The target was a KH type-2 domain-containing protein from Candidatus Woesebacteria.

Target sequence: MKDFLDFMLKNIISDGYEIEEVEEEGRLNLNVSVDKDKVGLVIGKGGRIIQAIQDLVRVKARLENKFVYVNVKER

Starting nanobody, numbered sequentially: QVQLVESGGGLVQAGDSLRLSCAASGRTSSLVEMGWFRQAPGKERERVASILVSSGIIDYADSVKGRFTISRDNAKRTLYLQMNTLKPEDTAVYYCAALDRNGKVYWGQGTQVTVSS

In silico complex, binder last:
């Protein structure tokens, strides 16, 4: 899942982020740390970009045995 | 904040059908994904089927594909699992589960399904 998310983020902001993949009970977390000046681009107006990212990740994650969730934070 | 209660489990013979229900209550408008998981004795819990709430996209584990059907009521408070052509290997405790938009996972208490040969 990390590589799929990385592909999407490269097409939005090119750089200025890191992705950590952390497994919890029943859920795979994709933790994205984003530079302050780029967080707004990842979130998008009204959260529309991050919501689209979540939806695409969930579609791809159908092949996983877990729920998948993307967390975004400023670094 | 969300409660899930399963029902419809029982003892059936191989080849029979069974329908599970999951009643959801509380702040169900925050849910983004729902699904059925199962755990057989001595095995890890596995995903059986799932549905994305907004898009309606459905996924099945290979072991149940073509035999099980997940569906939701239009009121979005009840999740169903129709299980056809049941096999002894389908014997497990079946759990309803849901993911909310904040990433929290909710689990039901489970319902036993036993398939005798």
């Amino acid at each position: 899942m990390k590589d799929f998310l990385d592909f999407m983020l490269k097409n939005i902001i090119s750089d200025g982020y890191e992705i950590e993949e952390v497994e919890e009970e029943g859920r795979l977390n994709l933790n994205v740390s984003v530079d302050k000046d780029k967080v707004g681009l990842v979130i998008g107006k009204g959260g529309r970009i991050i919501q689209a990212i979540q939806d695409l990740v969930r579609v791809k994650a159908r092949l996983e045995n877990k729920f998948v969730y993307v967390n975004v934070k400023e670094r | 904040q969300v409660q899930l209660v399963e029902s419809g489990g029982g003892l059936v013979q191989a080849g029979d059908s069974l329908r599970l229900s999951c009643a959801a209550s509380g702040r169900t408008s925050s849910l983004v994904e729902m699904g059925w998981f199962r755990q057989a004795p001595g095995k890890e819990r596995e995903r059986v089927a799932s549905i994305l709430v907004s898009s309606g996209i459905i996924d099945y584990a290979d072991s149940v594909k073509g035999r099980f059907t997940i569906s939701r009521d239009n009121a979005k408070r009840t999740l169903y699992l129709q299980m056809n052509t049941l096999k002894p290997e389908d014997t497990a405790v079946y759990y309803c589960a849901a993911l909310d938009r904040n990433g929290k996972v909710y689990w039901g208490q489970g319902t036993q399904v036993t398939v005798s040969s």

Every structure and every effect on binding described here was computed, not measured.

## Candidate 1

I57V shortened a CDR2 side chain, and G103S added a small one in CDR3. The starting nanobody, the first reference, had no reliable pose, so its contacts were unknown. Predicted affinity fell. The candidate could not be placed reliably either, leaving the loss unexplained.

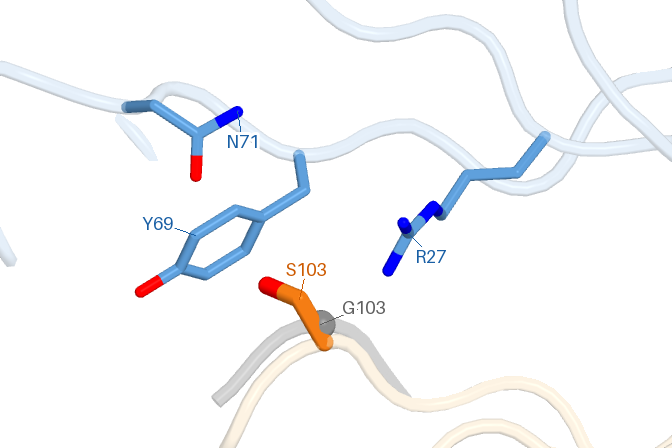
G103S near target Arg27, Tyr69 and Asn71, with the old side chain gray, the new one orange and target residues blue. In every panel, a dashed line is a polar contact in that particular model; the text follows the consensus of the predictions, so the two can differ.

## Candidate 2

A98P and L99N replaced neighbouring CDR3 residues with no known partners. The candidate came out behind in the prediction, still without a settled pose. Proline may have strained the base of the loop, but no contacts supported that guess.

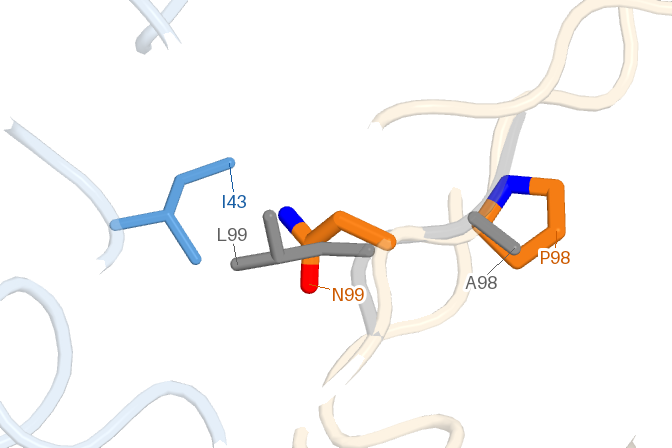
L99N and A98P with target Ile43, the old binder laid onto the new pose.

## Candidate 3

I58P put proline in CDR2, while L99E and D100A shifted a negative charge one place along CDR3. None of the old residues had assignable contacts. The set was predicted to be harmful, and the uncertain pose offered no reason.

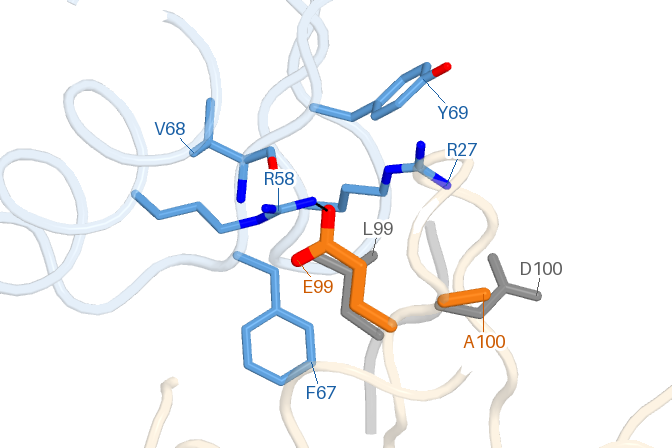
L99E and D100A with target Arg27, Arg58, Phe67, Val68 and Tyr69.

## Candidate 4

L52I in CDR2 and L99I in CDR3 exchanged leucines with unknown contacts for their isomer. Predicted affinity stayed about the same, and the reference was retained. Placement remained unresolved; side chains of the same size and hydrophobicity probably offered the target nothing new.

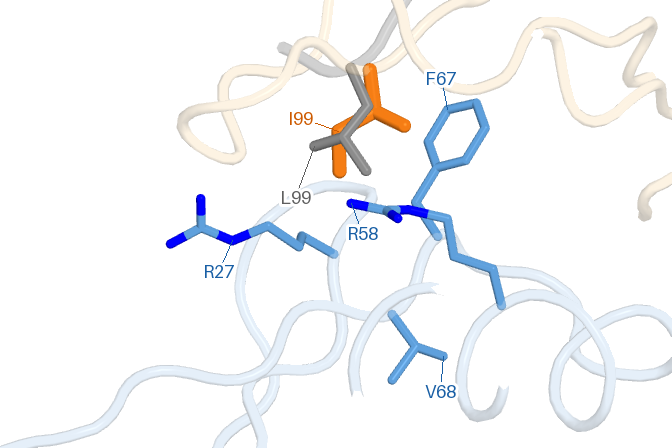
L99I with target Arg27, Arg58, Phe67 and Val68.

## Candidate 5

E33L, D59Q and K104E removed acids from CDR1 and CDR2 and reversed a charge in CDR3, all at positions without established partners. The candidate was expected to be a weaker binder. No dependable pose emerged to show why.

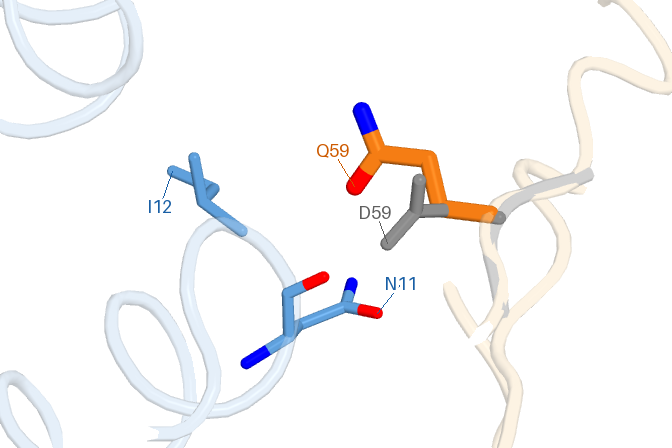
D59Q with target Asn11 and Ile12, the old binder laid onto the new pose.

## Candidate 6

E33K reversed the CDR1 charge, and A98M enlarged a CDR3 side chain. What the old residues touched was unknown. Together the replacements were expected to reduce affinity. The orientation stayed uncertain, and neither could be singled out.

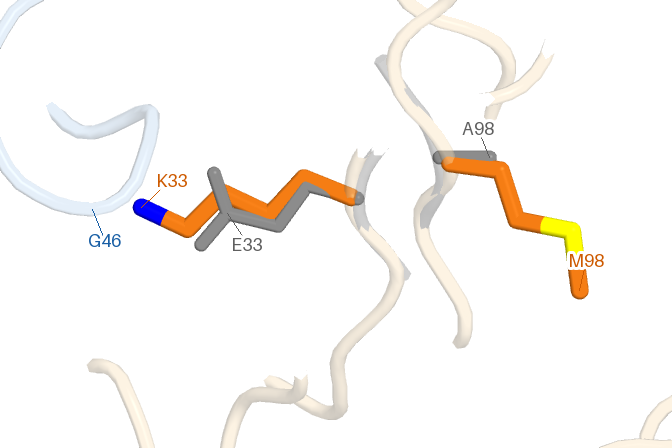
E33K and A98M with target Gly46, the old binder laid onto the new pose.

## Candidate 7

E33D shortened the CDR1 acid, and L99Q gave CDR3 a polar amide. Neither old residue had defined contacts. Predicted affinity rose sharply, and the candidate became the reference.

A credible pose appeared, with binder Asp33 and Gln99 against target Phe67. Gln99 also hydrogen-bonded to the backbone of target Val68. Leucine's side chain cannot make that bond, so glutamine plausibly anchored the loop to the target strand, although the two replacements were not tested separately.

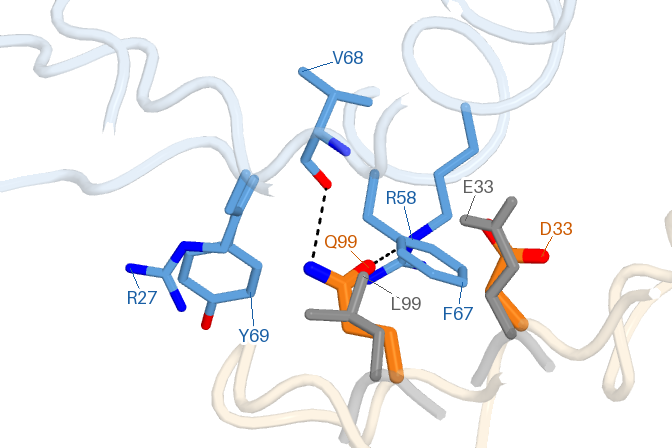
L99Q and E33D with target Arg27, Arg58, Phe67, Val68 and Tyr69.

## Candidate 8

Q99M, G103V and V105Q all lay in CDR3. Binder Gln99 had engaged target Phe67 and Val68, the Gly103 backbone had hydrogen-bonded to target Arg27, and Val105 had rested against target Arg27 and Phe67.

The candidate came out far behind in the prediction and lost its defined pose. Methionine's lack of an amide was one possible cause, alongside added bulk at 103 and polarity at 105.

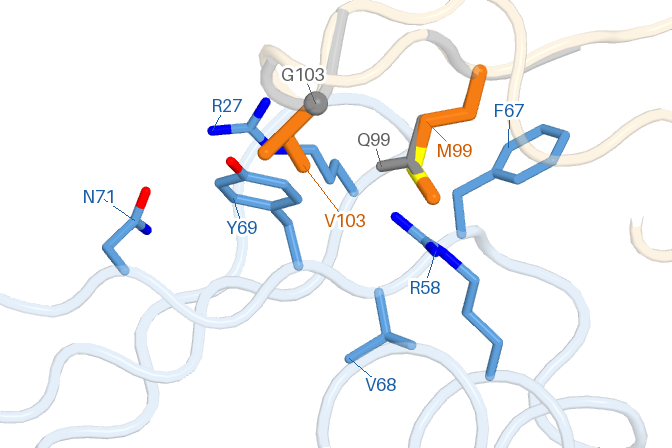
Q99M and G103V laid onto the earlier design's pose, near target Arg27, Phe67, Val68 and Tyr69.

## Candidate 9

S55I and A98F introduced larger hydrophobic side chains. Binder Ser55 in CDR2 had made no consistent contact, and Ala98 had only grazed target Phe67. The pair was predicted to be helpful and was carried forward.

Binder Ile55 lay against Asp55 and Val59 of the target helix, while Phe98 remained marginal, suggesting, without proving, that helix packing drove the gain. Elsewhere, binder Leu52 reached target Arg62, and binder Ser54 and the Arg45 backbone gained hydrogen bonds to target Asp55 and Asn65, respectively.

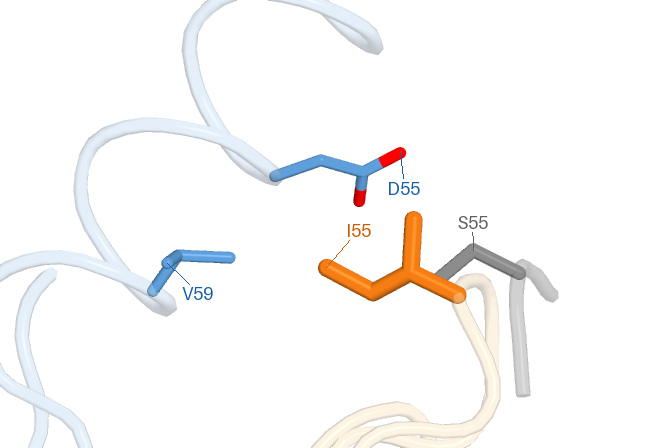
S55I with target Asp55 and Val59.

## Candidate 10

D33H, D59F and R101L altered all three CDRs. Binder Asp33 had contacted target Phe67, Asp59 had formed a salt bridge with target Arg62, and Arg101 had brushed target Tyr69. Predicted affinity fell steeply.

Binder His33 still met target Phe67 and Leu101 stayed peripheral, while Phe59 leaned on target Arg62 and Leu63. Binder Val32 and Leu52 lost contact with target Arg58 and Arg62, respectively. Aromatic packing and new hydrogen bonds from binder Arg47 may not have made up for the salt bridge.

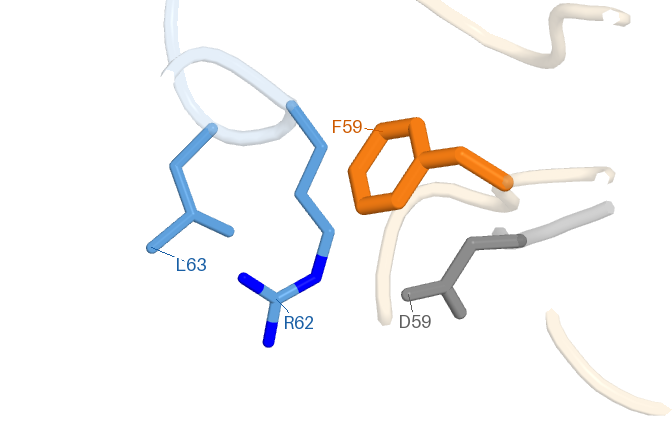
D59F with target Arg62 and Leu63.

## Candidate 11

R101N and N102Y replaced CDR3 residues that had lightly touched target Tyr69 and, for Asn102, target Arg27. A much weaker binder was expected.

The new residues were equally peripheral. Binder Arg47 gained a bond to the target backbone, but binder Phe37 and Arg45 lost contacts with target Asn65, as did Leu52 with target Arg62. The harm therefore seemed indirect.

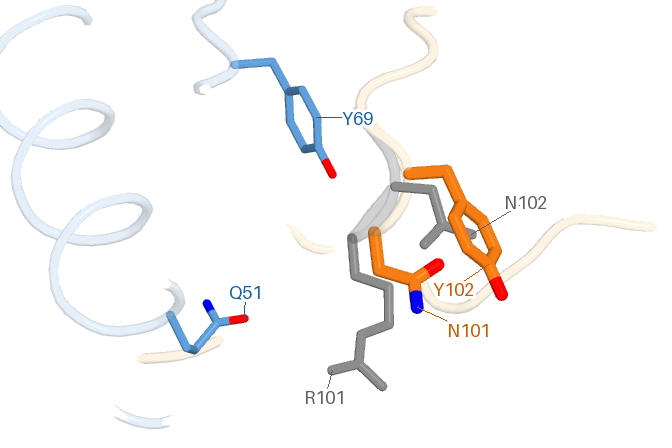
N102Y and R101N with target Gln51 and Tyr69.

## Candidate 12

R101N and N102Y, at the interface rim, were combined with V105S. Binder Val105 had sat against target Arg27 and Phe67. The candidate came out behind the reference in the prediction, though less so than candidate 11.

Binder Ser105 retained only target Phe67. New hydrogen bonds joined the binder's Asn101 backbone to target Tyr69, and binder Arg45 to the backbone of target Asn65. V105S thus softened the loss in this setting, perhaps by letting the loop resettle.

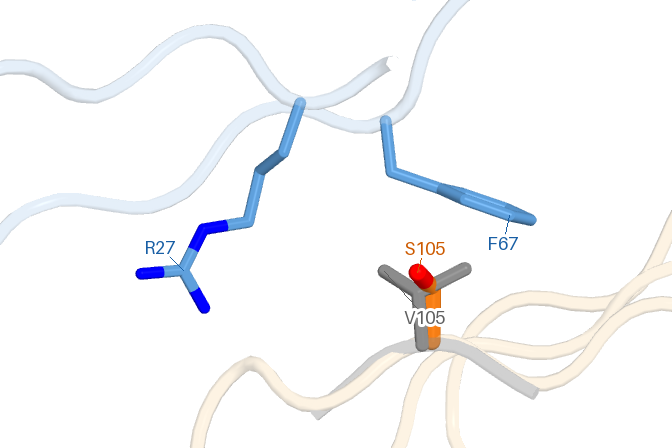
V105S with target Arg27 and Phe67.

## Candidate 13

F98S and R101N shrank CDR3 side chains that had only skimmed target Phe67 and Tyr69, respectively. They were expected to reduce affinity.

Both faint contacts persisted, but binder Val32, Arg45 and Leu52 lost interactions with target Arg58, Asn65 and Arg62, respectively. The local contacts did not explain the result; the binder may have shifted as a whole.

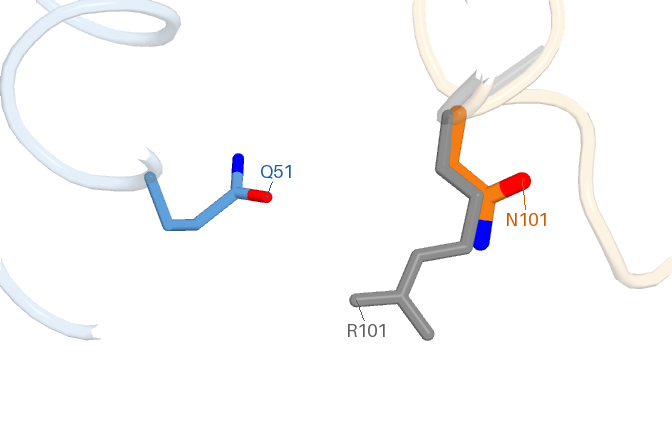
R101N with target Gln51.

## Candidate 14

L52Q and S54N in CDR2 accompanied F98W. Binder Leu52 had nestled against target Arg58, Val59 and Arg62, Ser54 had hydrogen-bonded to target Asp55, and Phe98 had grazed target Phe67.

The combination was predicted to be very harmful, and no trustworthy pose remained. Glutamine may have been too polar for a patch formed by valine and arginine stems, though the other replacements could have contributed.

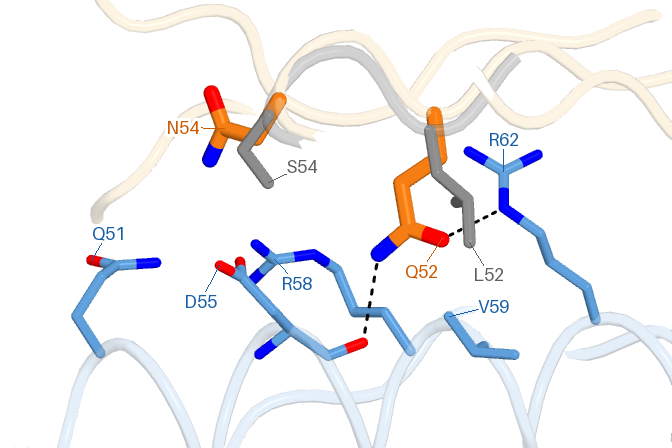
L52Q and S54N with target Gln51, Asp55, Arg58, Val59 and Arg62.

## Candidate 15

S50Y, D59V and F98V came together. Binder Ser50 had hydrogen-bonded to the backbone of target Arg62 while Asp59 paired with its charge; Phe98 had scarcely reached target Phe67. Predicted affinity fell markedly.

Binder Tyr50 preserved the hydrogen bond, but Val59 offered target Arg62 only packing, and framework contacts with target Asn65 disappeared. As in candidate 10, the missing salt bridge was a likely contributor.

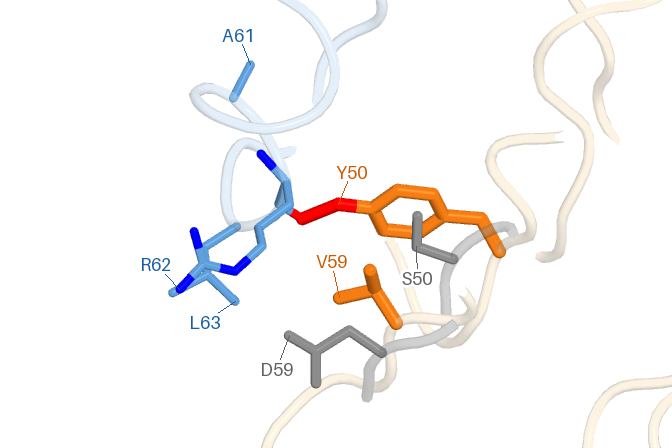
S50Y and D59V with target Ala61, Arg62 and Leu63.

## Candidate 16

S54R was combined with F98S and R101N. Binder Ser54 had hydrogen-bonded to target Asp55, while Phe98 and Arg101 had made only glancing contacts. The candidate came out ahead in the prediction, and all three replacements entered the reference.

Binder Arg54 stretched along target Gln51 and Asp55, forming a salt bridge with the latter; Ser98 and Asn101 stayed marginal. Candidate 13 differed only in lacking S54R, so the gain belonged to that replacement. Its reach and positive charge apparently outweighed some packing lost elsewhere.

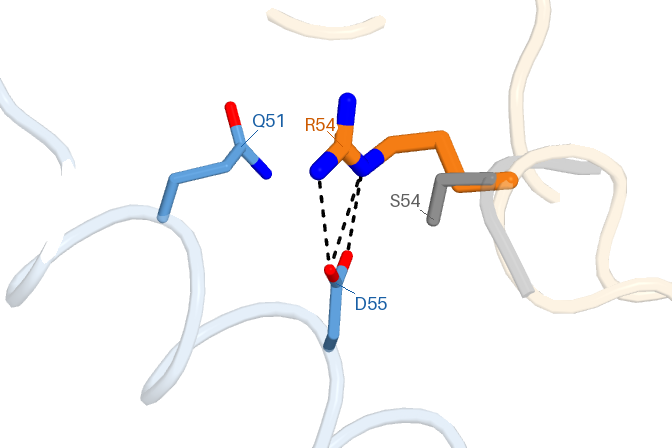
S54R with target Gln51 and Asp55.

## Candidate 17

I55L, S98G and G103S modified CDR2 and CDR3. Binder Ile55 had covered target Asp55 and Val59, Ser98 had brushed target Phe67, and the Gly103 backbone had bonded to target Arg27. The candidate was expected to be a far weaker binder.

Binder Ser103 kept that bond and added contact with target Tyr69. However, neither Leu55 nor Ile57 of the binder reached target Val59, and binder Arg47 left target Leu63. Looser packing along the helix was a plausible cause, as was extra flexibility from Gly98.

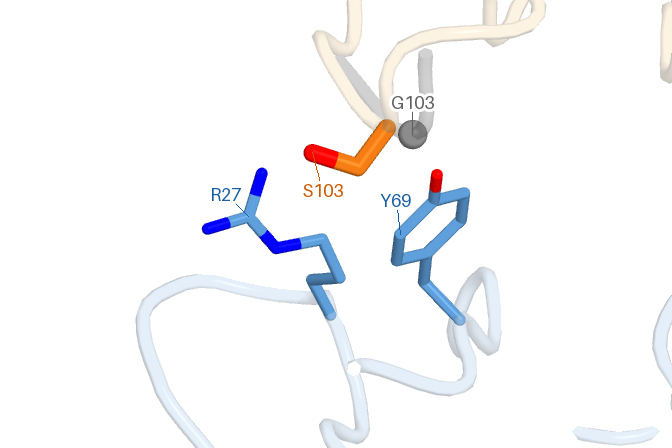
G103S with target Arg27 and Tyr69.

## Candidate 18

Q99N shortened the CDR3 amide and was paired with G103S. Binder Gln99 had lain against target Phe67 and hydrogen-bonded to target Arg58 and the Val68 backbone; Gly103 had bonded to target Arg27.

Predicted affinity fell greatly, and the pose became indeterminate. Asparagine may have been too short to span glutamine's partners, although the serine's share was unknown.

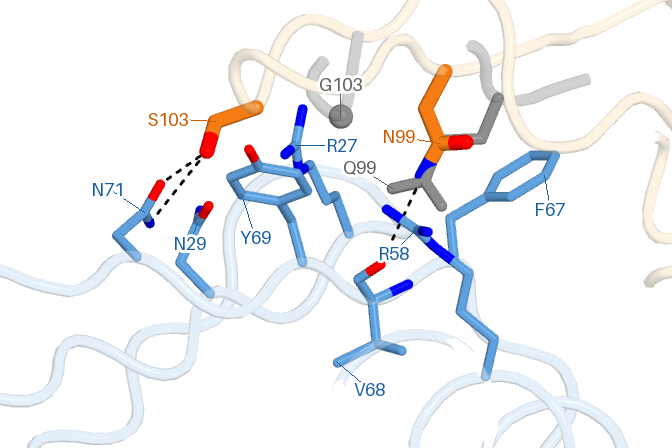
Q99N and G103S near target Arg27, Arg58, Phe67, Val68 and Tyr69.

## Candidate 19

S98G and G103P loosened one CDR3 position and stiffened another. Binder Ser98 had hardly met target Phe67, whereas the Gly103 backbone had hydrogen-bonded to target Arg27.

The pair was predicted to be strongly harmful, and the binder could no longer be placed with confidence. Changed backbone preferences may have distorted the loop.

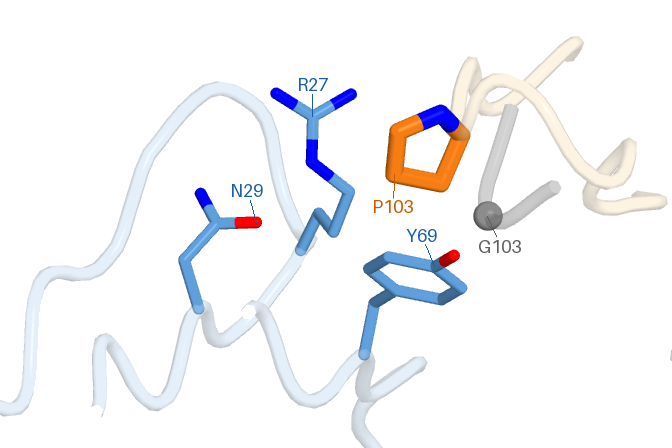
G103P with target Arg27, Asn29 and Tyr69.

## Final design

Candidate 16 was the best overall, carrying E33D, S54R, S55I, A98S, L99Q and R101N. It had a confidently modelled interface and was expected to be a far stronger binder than the starting nanobody.

Final sequence: QVQLVESGGGLVQAGDSLRLSCAASGRTSSLVDMGWFRQAPGKERERVASILVRIGIIDYADSVKGRFTISRDNAKRTLYLQMNTLKPEDTAVYYCASQDNNGKVYWGQGTQVTVSS

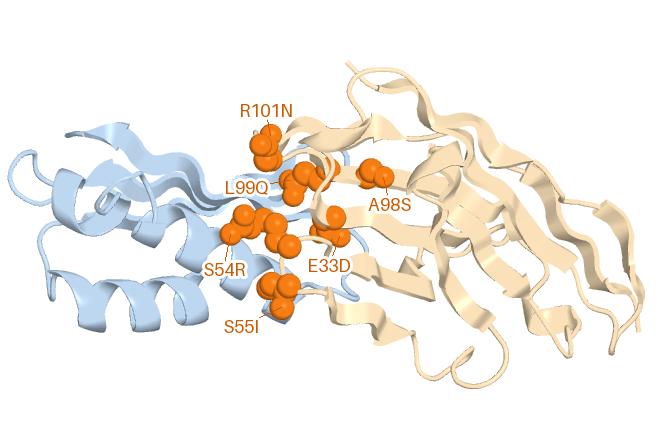
The final complex, with the target pale blue, the binder pale orange and side chains that differ from the start as orange spheres.

## What the predictions favored

Along the target's strands, the predictions favored surrounding Phe67 with binder Asp33, Phe37, Ala97, Gln99 and Val105. Position 99 appeared to need an amide long enough to bond with both target Arg58 and the Val68 backbone. Glycine was the safest choice at binder position 103, beside target Arg27: every candidate replacing it lost ground, although each also carried other replacements.

Along the target's helix, they favored arginine at binder position 54 opposite target Asp55, the best-supported single gain. Hydrophobic binder Leu52, Ile55 and Ile57 gathered around target Val59. Just beyond, target Arg62 was best served by an acid at binder position 59, with binder Ser50 and Arg47 bonding to its backbone and Phe37 and Arg45 holding nearby target Asn65.

Binder positions 98 and 101 contributed little direct contact. The predictions disfavored combinations that traded the binder's Asp59 salt bridge for hydrophobic packing, made Leu52 polar, loosened the cluster around target Val59, shortened Gln99 or removed its amide, or put proline into CDR3.